Shaping a nanobody against a TonB C-terminal domain-containing protein

The target is a TonB C-terminal domain-containing protein from Lewinellaceae, possibly just one domain of it: MRSLFYVLFTFFIASLSLFGQTDPILEEVDQMPLYKAVCGDGEDPKFCADRAMLQYVYSSIVYPKQAVAKEAEGMVVISFVVEKNGMISNPTIYRDQVGYGAGEEVLRIVRAMNDNNPSWKPGIHEGKPVRVEYKLPVKFKLS

The starting binder is a nanobody of 113 residues: EVQLVESGGGVVQPGGSLRLSCVASRITFPGLIMAWYRQTPGNQRDWLATITLSGQTFYADSVKGRFTVSRDNAKNTVYLQMNSLRPEDTALYYCRDDYNDYWGQGTLVTVSS

Structure prediction before any mutation:
Amino acid sequence: MRSLFYVLFTFFIASLSLFGQTDPILEEVDQMPLYKAVCGDGEDPKFCADRAMLQYVYSSIVYPKQAVAKEAEGMVVISFVVEKNGMISNPTIYRDQVGYGAGEEVLRIVRAMNDNNPSWKPGIHEGKPVRVEYKLPVKFKLS
Amino acid sequence: EVQLVESGGGVVQPGGSLRLSCVASRITFPGLIMAWYRQTPGNQRDWLATITLSGQTFYADSVKGRFTVSRDNAKNTVYLQMNSLRPEDTALYYCRDDYNDYWGQGTLVTVSS
């Protein structure tokens, strides 16, 4: 009776240990992830990174012809995870006010961030790299 | 603090040309979406042209074929080349950062015979 109970209890603990190995995805951390950029000495790292990231995105966007023809404007928001190694994963259209391929165009640009080496410095929480959800708003405006 | 400064306005005869410039200073980001507008007395500001950072351009029908928007990102400058000017083109011309919603102060263009 006692030996069978200890075997079952041990097996259950081992199963819980395996189940608990998935790292959480955080939204707010001590240091948010930063897009990699070459910054000047003394330049604010967050400002430098945000500038480089927005320049990459907006220099890459092609306003879709169907969206132009329909005069469709608004915000596209892409959600993705910045991983502990600085790669991104799970890019998803969180919001698409434009339609006509605009969300897919921003997805293409975000996916291309992984084409070379990691394009992000990972988020840091309690002194360690962590997984962080990032939401990227992109504005489509004709007039 | 963002500041947009237009220049290149002046007096020109009908059929003439002018090139307007808009220099962005103290910008945290380059002009991601930049536009030109004009205003005549007693009227709303009319949209003329937009240029994106990727180089796509869009024009109002009233200026297509006569006006060309361009940019020099190394100088944080946007241009409006205005050709075949008409008296009805007389207005205050404004540069706008359509990403951040900032206006310039305007430059006056007078087309007069």

The site on the target includes Phe47, Arg51, Leu54, Gln55, Tyr58, Ser59 and Val68 in helices, Lys139 and Phe140 in a strand, and Ile61 to Tyr63 and Lys141 to Ser143 in loops. The nanobody faces it with its three binding loops, CDR1, CDR2 and CDR3, and a little framework. Numbering runs sequentially along each chain and follows no antibody scheme.

All structures and binding effects here are model predictions, and experiments might show otherwise. Each mutant is made from the running best, initially the starting binder, and compared with it.

We begin with Ile27Phe in CDR1, and predicted binding worsens sharply. The binder's Ile27 only grazes target Phe47, and phenylalanine does no more, so the contacts do not explain the loss. The larger ring may disturb the loop's own shape. Ile27 stays.

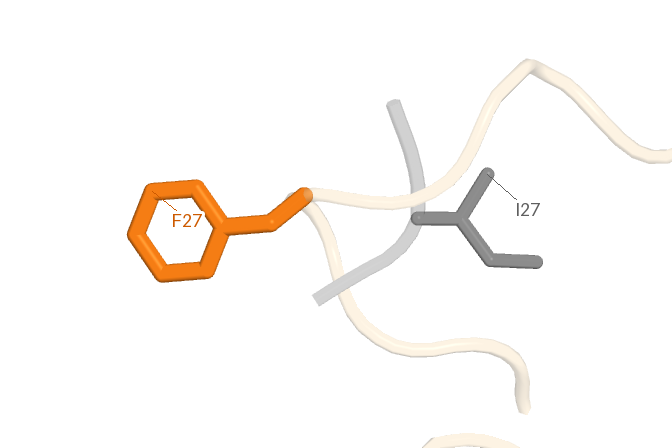
Ile27Phe, with the old side chain gray and the new one orange; target residues are blue in these close-ups, though none is near enough to be drawn here. Each close-up shows one of several predicted models, with close polar atoms joined by dashes; a bond that most other predictions lack is treated as absent in the text.

The predicted effect of Tyr99Glu in CDR3, judged against the running best, is a reduction in binding. The binder's Tyr99 rests against target Tyr58 and Lys139, whereas glutamate hardly reaches either, and the salt bridge from binder Asp101 to target Lys139 also goes. An acid beside a lysine sounds attractive, but this position seems to need nonpolar surface more than charge. The edit is dropped.

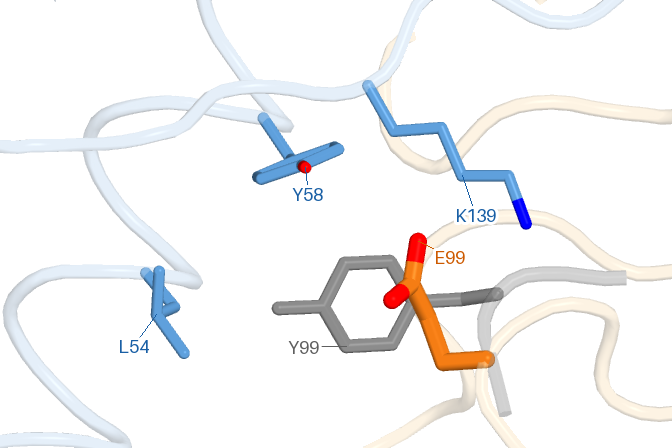
Tyr99Glu, with target Leu54, Tyr58 and Lys139.

The Phe29Lys mutant, in CDR1, looks in the model like a much worse binder than the running best. The binder's Phe29 lies against target Arg51 and Leu54. With lysine there is no reliable pose, so new contacts cannot be read. Plausibly, a positive charge is a poor substitute for a ring next to an arginine and a leucine. Phe29 stays.

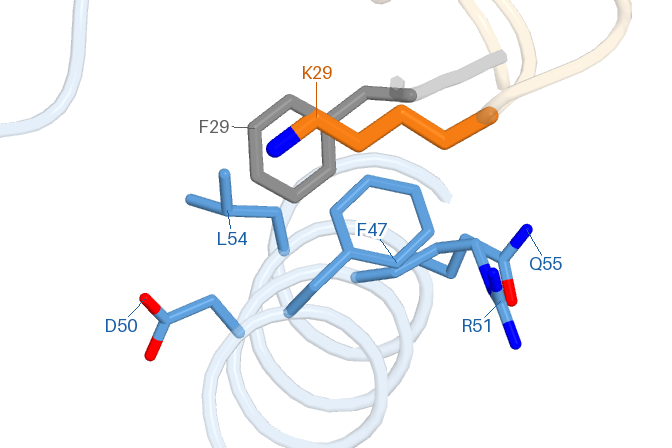
Phe29Lys laid onto the earlier design's pose, with target Phe47, Asp50, Arg51, Leu54 and Gln55.

Carrying Leu53Met in CDR2, the binder is predicted to bind better. Both leucine and methionine sit against target Gln55, Tyr58 and Ser59, while binder Pro30 loses its contact with target Gln55. No new partner accounts for the gain, though the unbranched, flexible methionine may settle more comfortably on the same helical surface. This mutant becomes the running best.

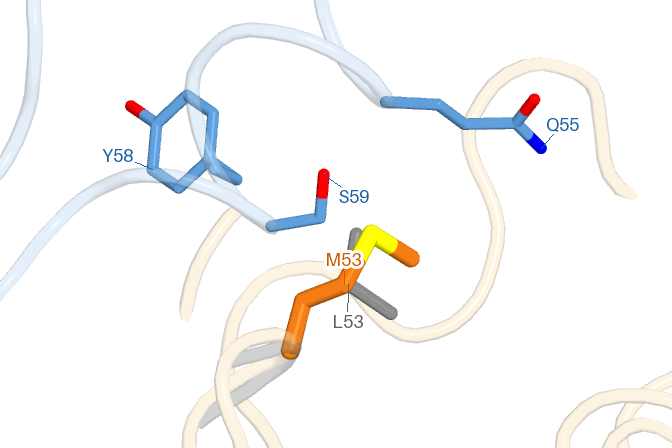
Leu53Met, with target Gln55, Tyr58 and Ser59.

In the calculations, Leu32Asp in CDR1 appears to compromise binding severely. The binder's Leu32 nestles against target Leu54 and Tyr58, and with aspartate the complex has no dependable pose. Burying a carboxylate means stripping away its water, and this largely nonpolar patch probably offers little in return. Leu32 stays.

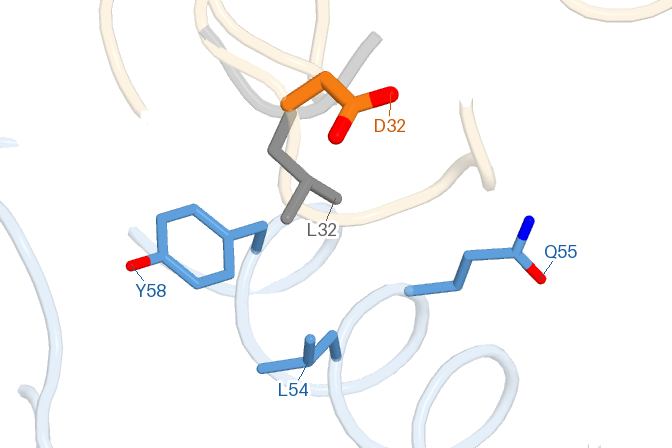
Leu32Asp laid onto the earlier design's pose, with target Leu54, Gln55 and Tyr58.

With Asp98Ser in CDR3, modelled binding rises. The binder's Asp98 lies against target Lys141, forms a salt bridge with it, and makes a backbone hydrogen bond to target Lys139. Serine only brushes target Lys141 and Ser143. Binder Tyr99 now makes a backbone hydrogen bond to target Lys139, while binder Ile33 and Asp101 lose their contacts with that lysine.

The lost contacts alone would suggest the opposite result. Exposed salt bridges are often worth little, however, and a small neutral residue may let the loop lie better along the target. Ser98 joins Met53 in the running best.

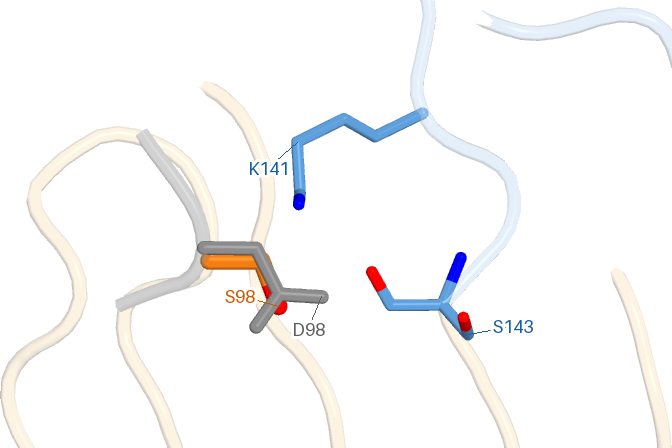
Asp98Ser, with target Lys141 and Ser143.

For Pro30Asn in CDR1, predicted binding worsens greatly. In the running best, the binder's Pro30 is back against target Gln55, which asparagine scarcely touches. Binder Met53 also loses that glutamine, and a new hydrogen bond from framework Trp47 to the backbone of target Leu142 does not compensate. Proline restricts the backbone, so it may hold CDR1 in a useful shape. It is retained.

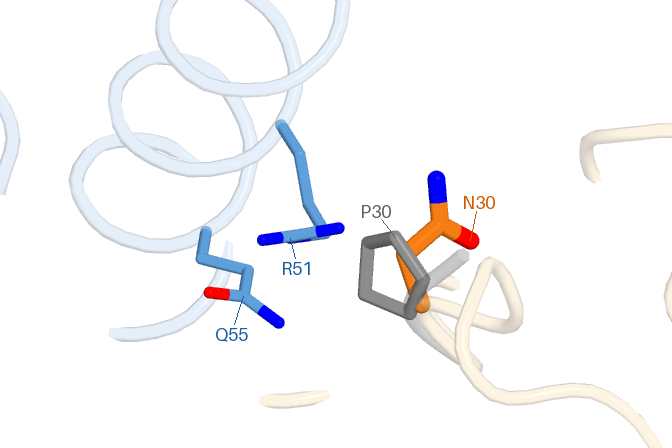
Pro30Asn, with target Arg51 and Gln55.

The computed effect of Phe29Tyr on binding is roughly neutral. By now the binder's Phe29 leans on target Phe47, and tyrosine makes no consistent target contact. Since this loss is tolerated while lysine was not, an aromatic ring here may matter more for supporting CDR1 than for any one contact. The running best keeps Phe29.

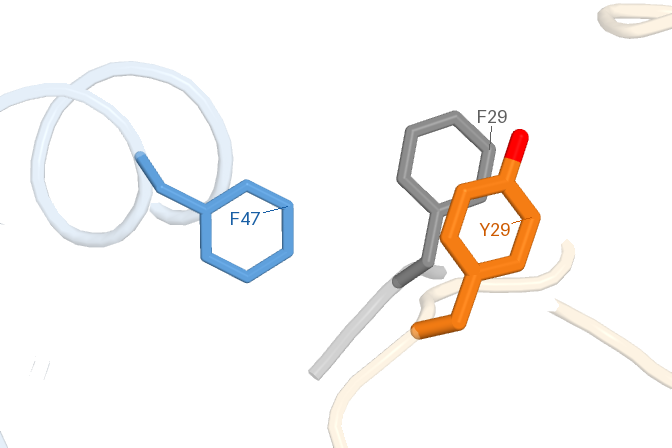
Phe29Tyr, with target Phe47.

The Thr52Tyr mutant, in CDR2, is predicted to be a better binder than the running best. The binder's Thr52 has no lasting contact with the target. Tyrosine reaches target Tyr58, Ile61, Tyr63 and Lys141, and hydrogen-bonds to the backbone of Lys141. Binder Trp47 gains a hydrogen bond to the backbone of target Leu142, while binder Ile33 loses contact with target Lys141.

The ring appears to fill unused space among aromatic and aliphatic side chains, with its hydroxyl able to meet a polar backbone group. Tyr52 is carried forward with Met53 and Ser98.

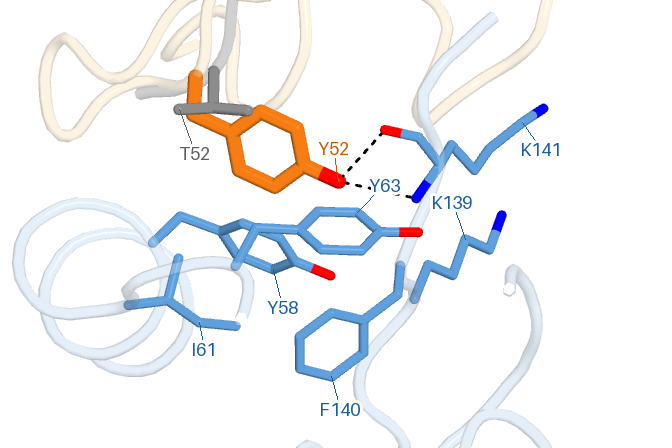
Thr52Tyr, with target Tyr58, Ile61, Tyr63, Lys139, Phe140 and Lys141.

Carrying Tyr52His, the binder is heavily impaired in predicted binding. Histidine holds none of the tyrosine's contacts, and the pose shifts. Binder Leu32 comes away from target Leu54, and binder Trp47 loses both its packing and its hydrogen bond with target Leu142. An aromatic ring alone is apparently not enough, perhaps because histidine is shorter and more polar. Tyr52 stays.

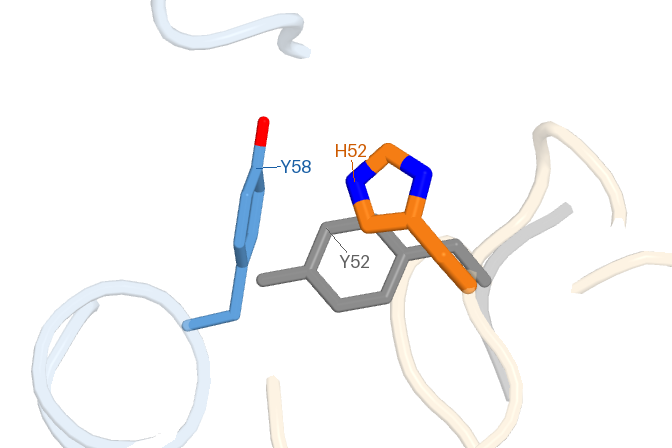
Tyr52His, with the old binder laid onto the new pose and target Tyr58 drawn.

In the model, Arg96Tyr in CDR3 appears to be neutral for binding. The binder's Arg96 puts a positive charge near target Lys141. Tyrosine removes that charge but makes only glancing contact with the lysine. The repulsion may be mild, or its relief offset by some other cost. The edit is not adopted.

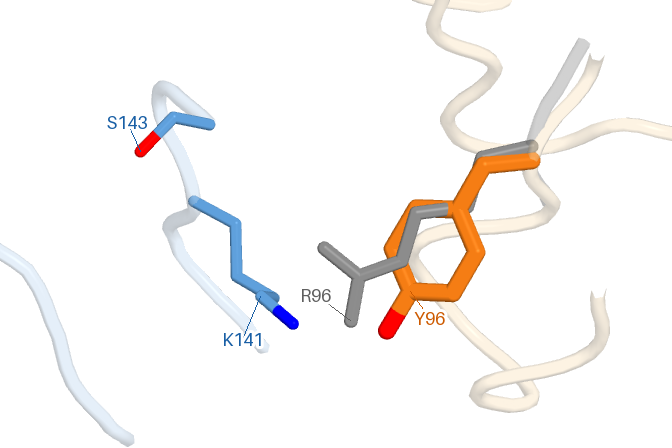
Arg96Tyr, with target Lys141 and Ser143.

With Tyr99Leu, modelled binding holds about steady. The binder's Tyr99 now covers target Leu54, Tyr58 and Lys139 and makes a backbone hydrogen bond to Lys139. Leucine keeps only the packing on Tyr58 and Lys139. Binder Leu32 picks up target Gln55, and binder Ser98 trades a backbone hydrogen bond to target Lys141 for packing against it. Taken with the glutamate result, this suggests that position 99 needs hydrophobic bulk, not necessarily a ring. Tyr99 remains.

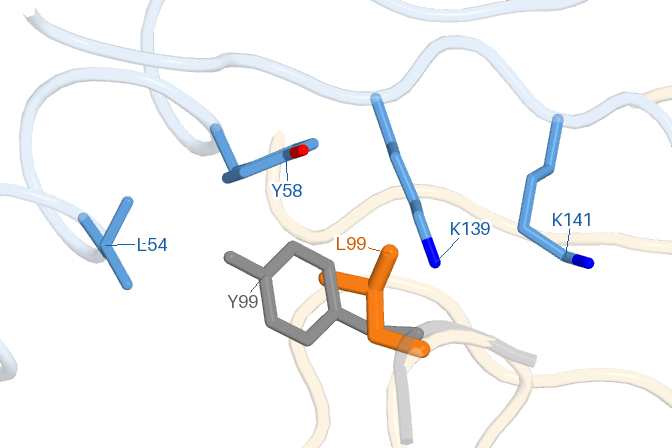
Tyr99Leu, with target Leu54, Tyr58, Lys139 and Lys141.

For Tyr52Lys, predicted binding worsens steeply. Lysine preserves the hydrogen bond to the backbone of target Lys141 and the contact with target Tyr63, but loses the packing on target Tyr58, Ile61 and Lys141. Length and a hydrogen bond therefore seem insufficient without the broad ring, and a positive charge near the target's lysines may add a penalty. The running best keeps Tyr52.

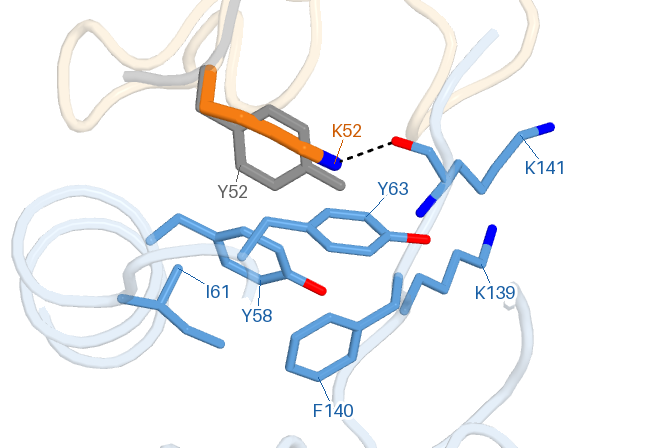
Tyr52Lys, with target Tyr58, Ile61, Tyr63, Lys139, Phe140 and Lys141.

The predicted effect of Ser54Arg in CDR2 is close to neutral. Both residues touch target Ser59 and share a backbone-to-backbone hydrogen bond with target Tyr58. Arginine gives up serine's hydrogen bond to the backbone of target Ile61 and reaches target Ser60 and Val62 instead, while binder Phe29 gains contact with target Arg51. The gains and the loss may cancel. Ser54 stays.

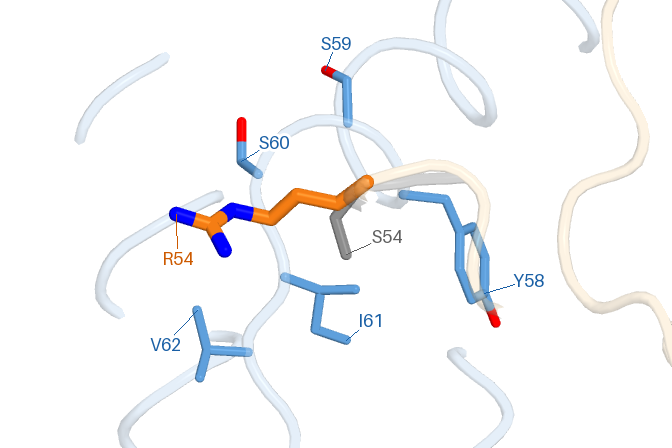
Ser54Arg, with target Tyr58, Ser59, Ser60, Ile61 and Val62.

The Thr28Ile mutant, in CDR1, looks in the model like neither a better nor a worse binder. The binder's Thr28 rests on target Phe47, whereas isoleucine, though more hydrophobic, makes no persistent contact. This edge of the interface seems to contribute little. Thr28 stays.

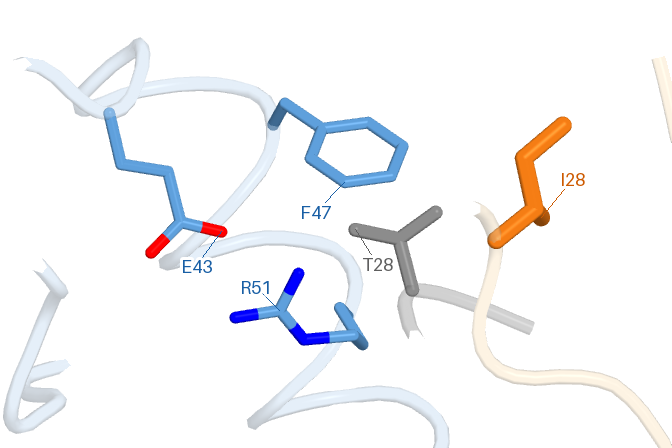
Thr28Ile, with target Glu43, Phe47 and Arg51.

The best design overall carries Thr52Tyr, Leu53Met and Asp98Ser. Its interface is modelled with confidence, and it is predicted to bind far better than the starting nanobody.

Its sequence is: EVQLVESGGGVVQPGGSLRLSCVASRITFPGLIMAWYRQTPGNQRDWLATIYMSGQTFYADSVKGRFTVSRDNAKNTVYLQMNSLRPEDTALYYCRDSYNDYWGQGTLVTVSS

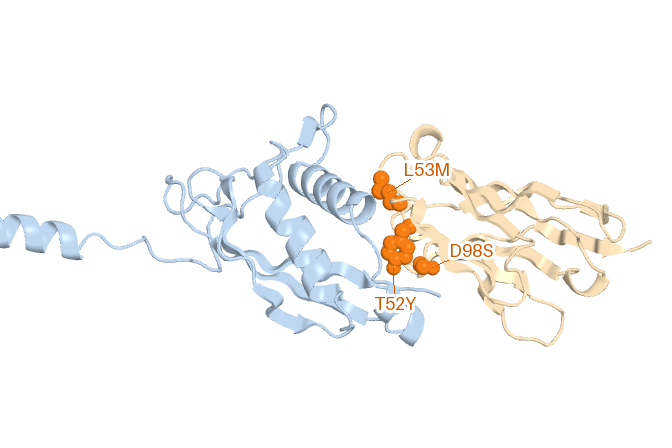
The final complex, with the target pale blue, the binder pale orange and the side chains that differ from the start as orange spheres.

The predictions favor a binder that surrounds target Tyr58 with hydrophobic side chains, here Leu32, Ile33, Tyr52, Met53 and Tyr99. At binder position 52 they favor tyrosine, which spans the space from that helix to the backbone of target Lys141. They prefer methionine to leucine at 53 and serine to aspartate at 98, and accept tyrosine or leucine at 99. Binder Trp47, Thr50, Gln56 and Phe58 complete the interface around target Tyr63 and Leu142 with packing and hydrogen bonds to the target's backbone, though none was varied.

In the binder's CDR1, the predictions favor keeping Ile27, Pro30 and an aromatic residue at 29, while positions 28, 54 and 96 each tolerate the one replacement tried. They disfavor lysine at 29, aspartate at 32, histidine or lysine at 52, and glutamate at 99. Despite its lysines, this site appears to reward close nonpolar fit and backbone hydrogen bonds more than charge pairing.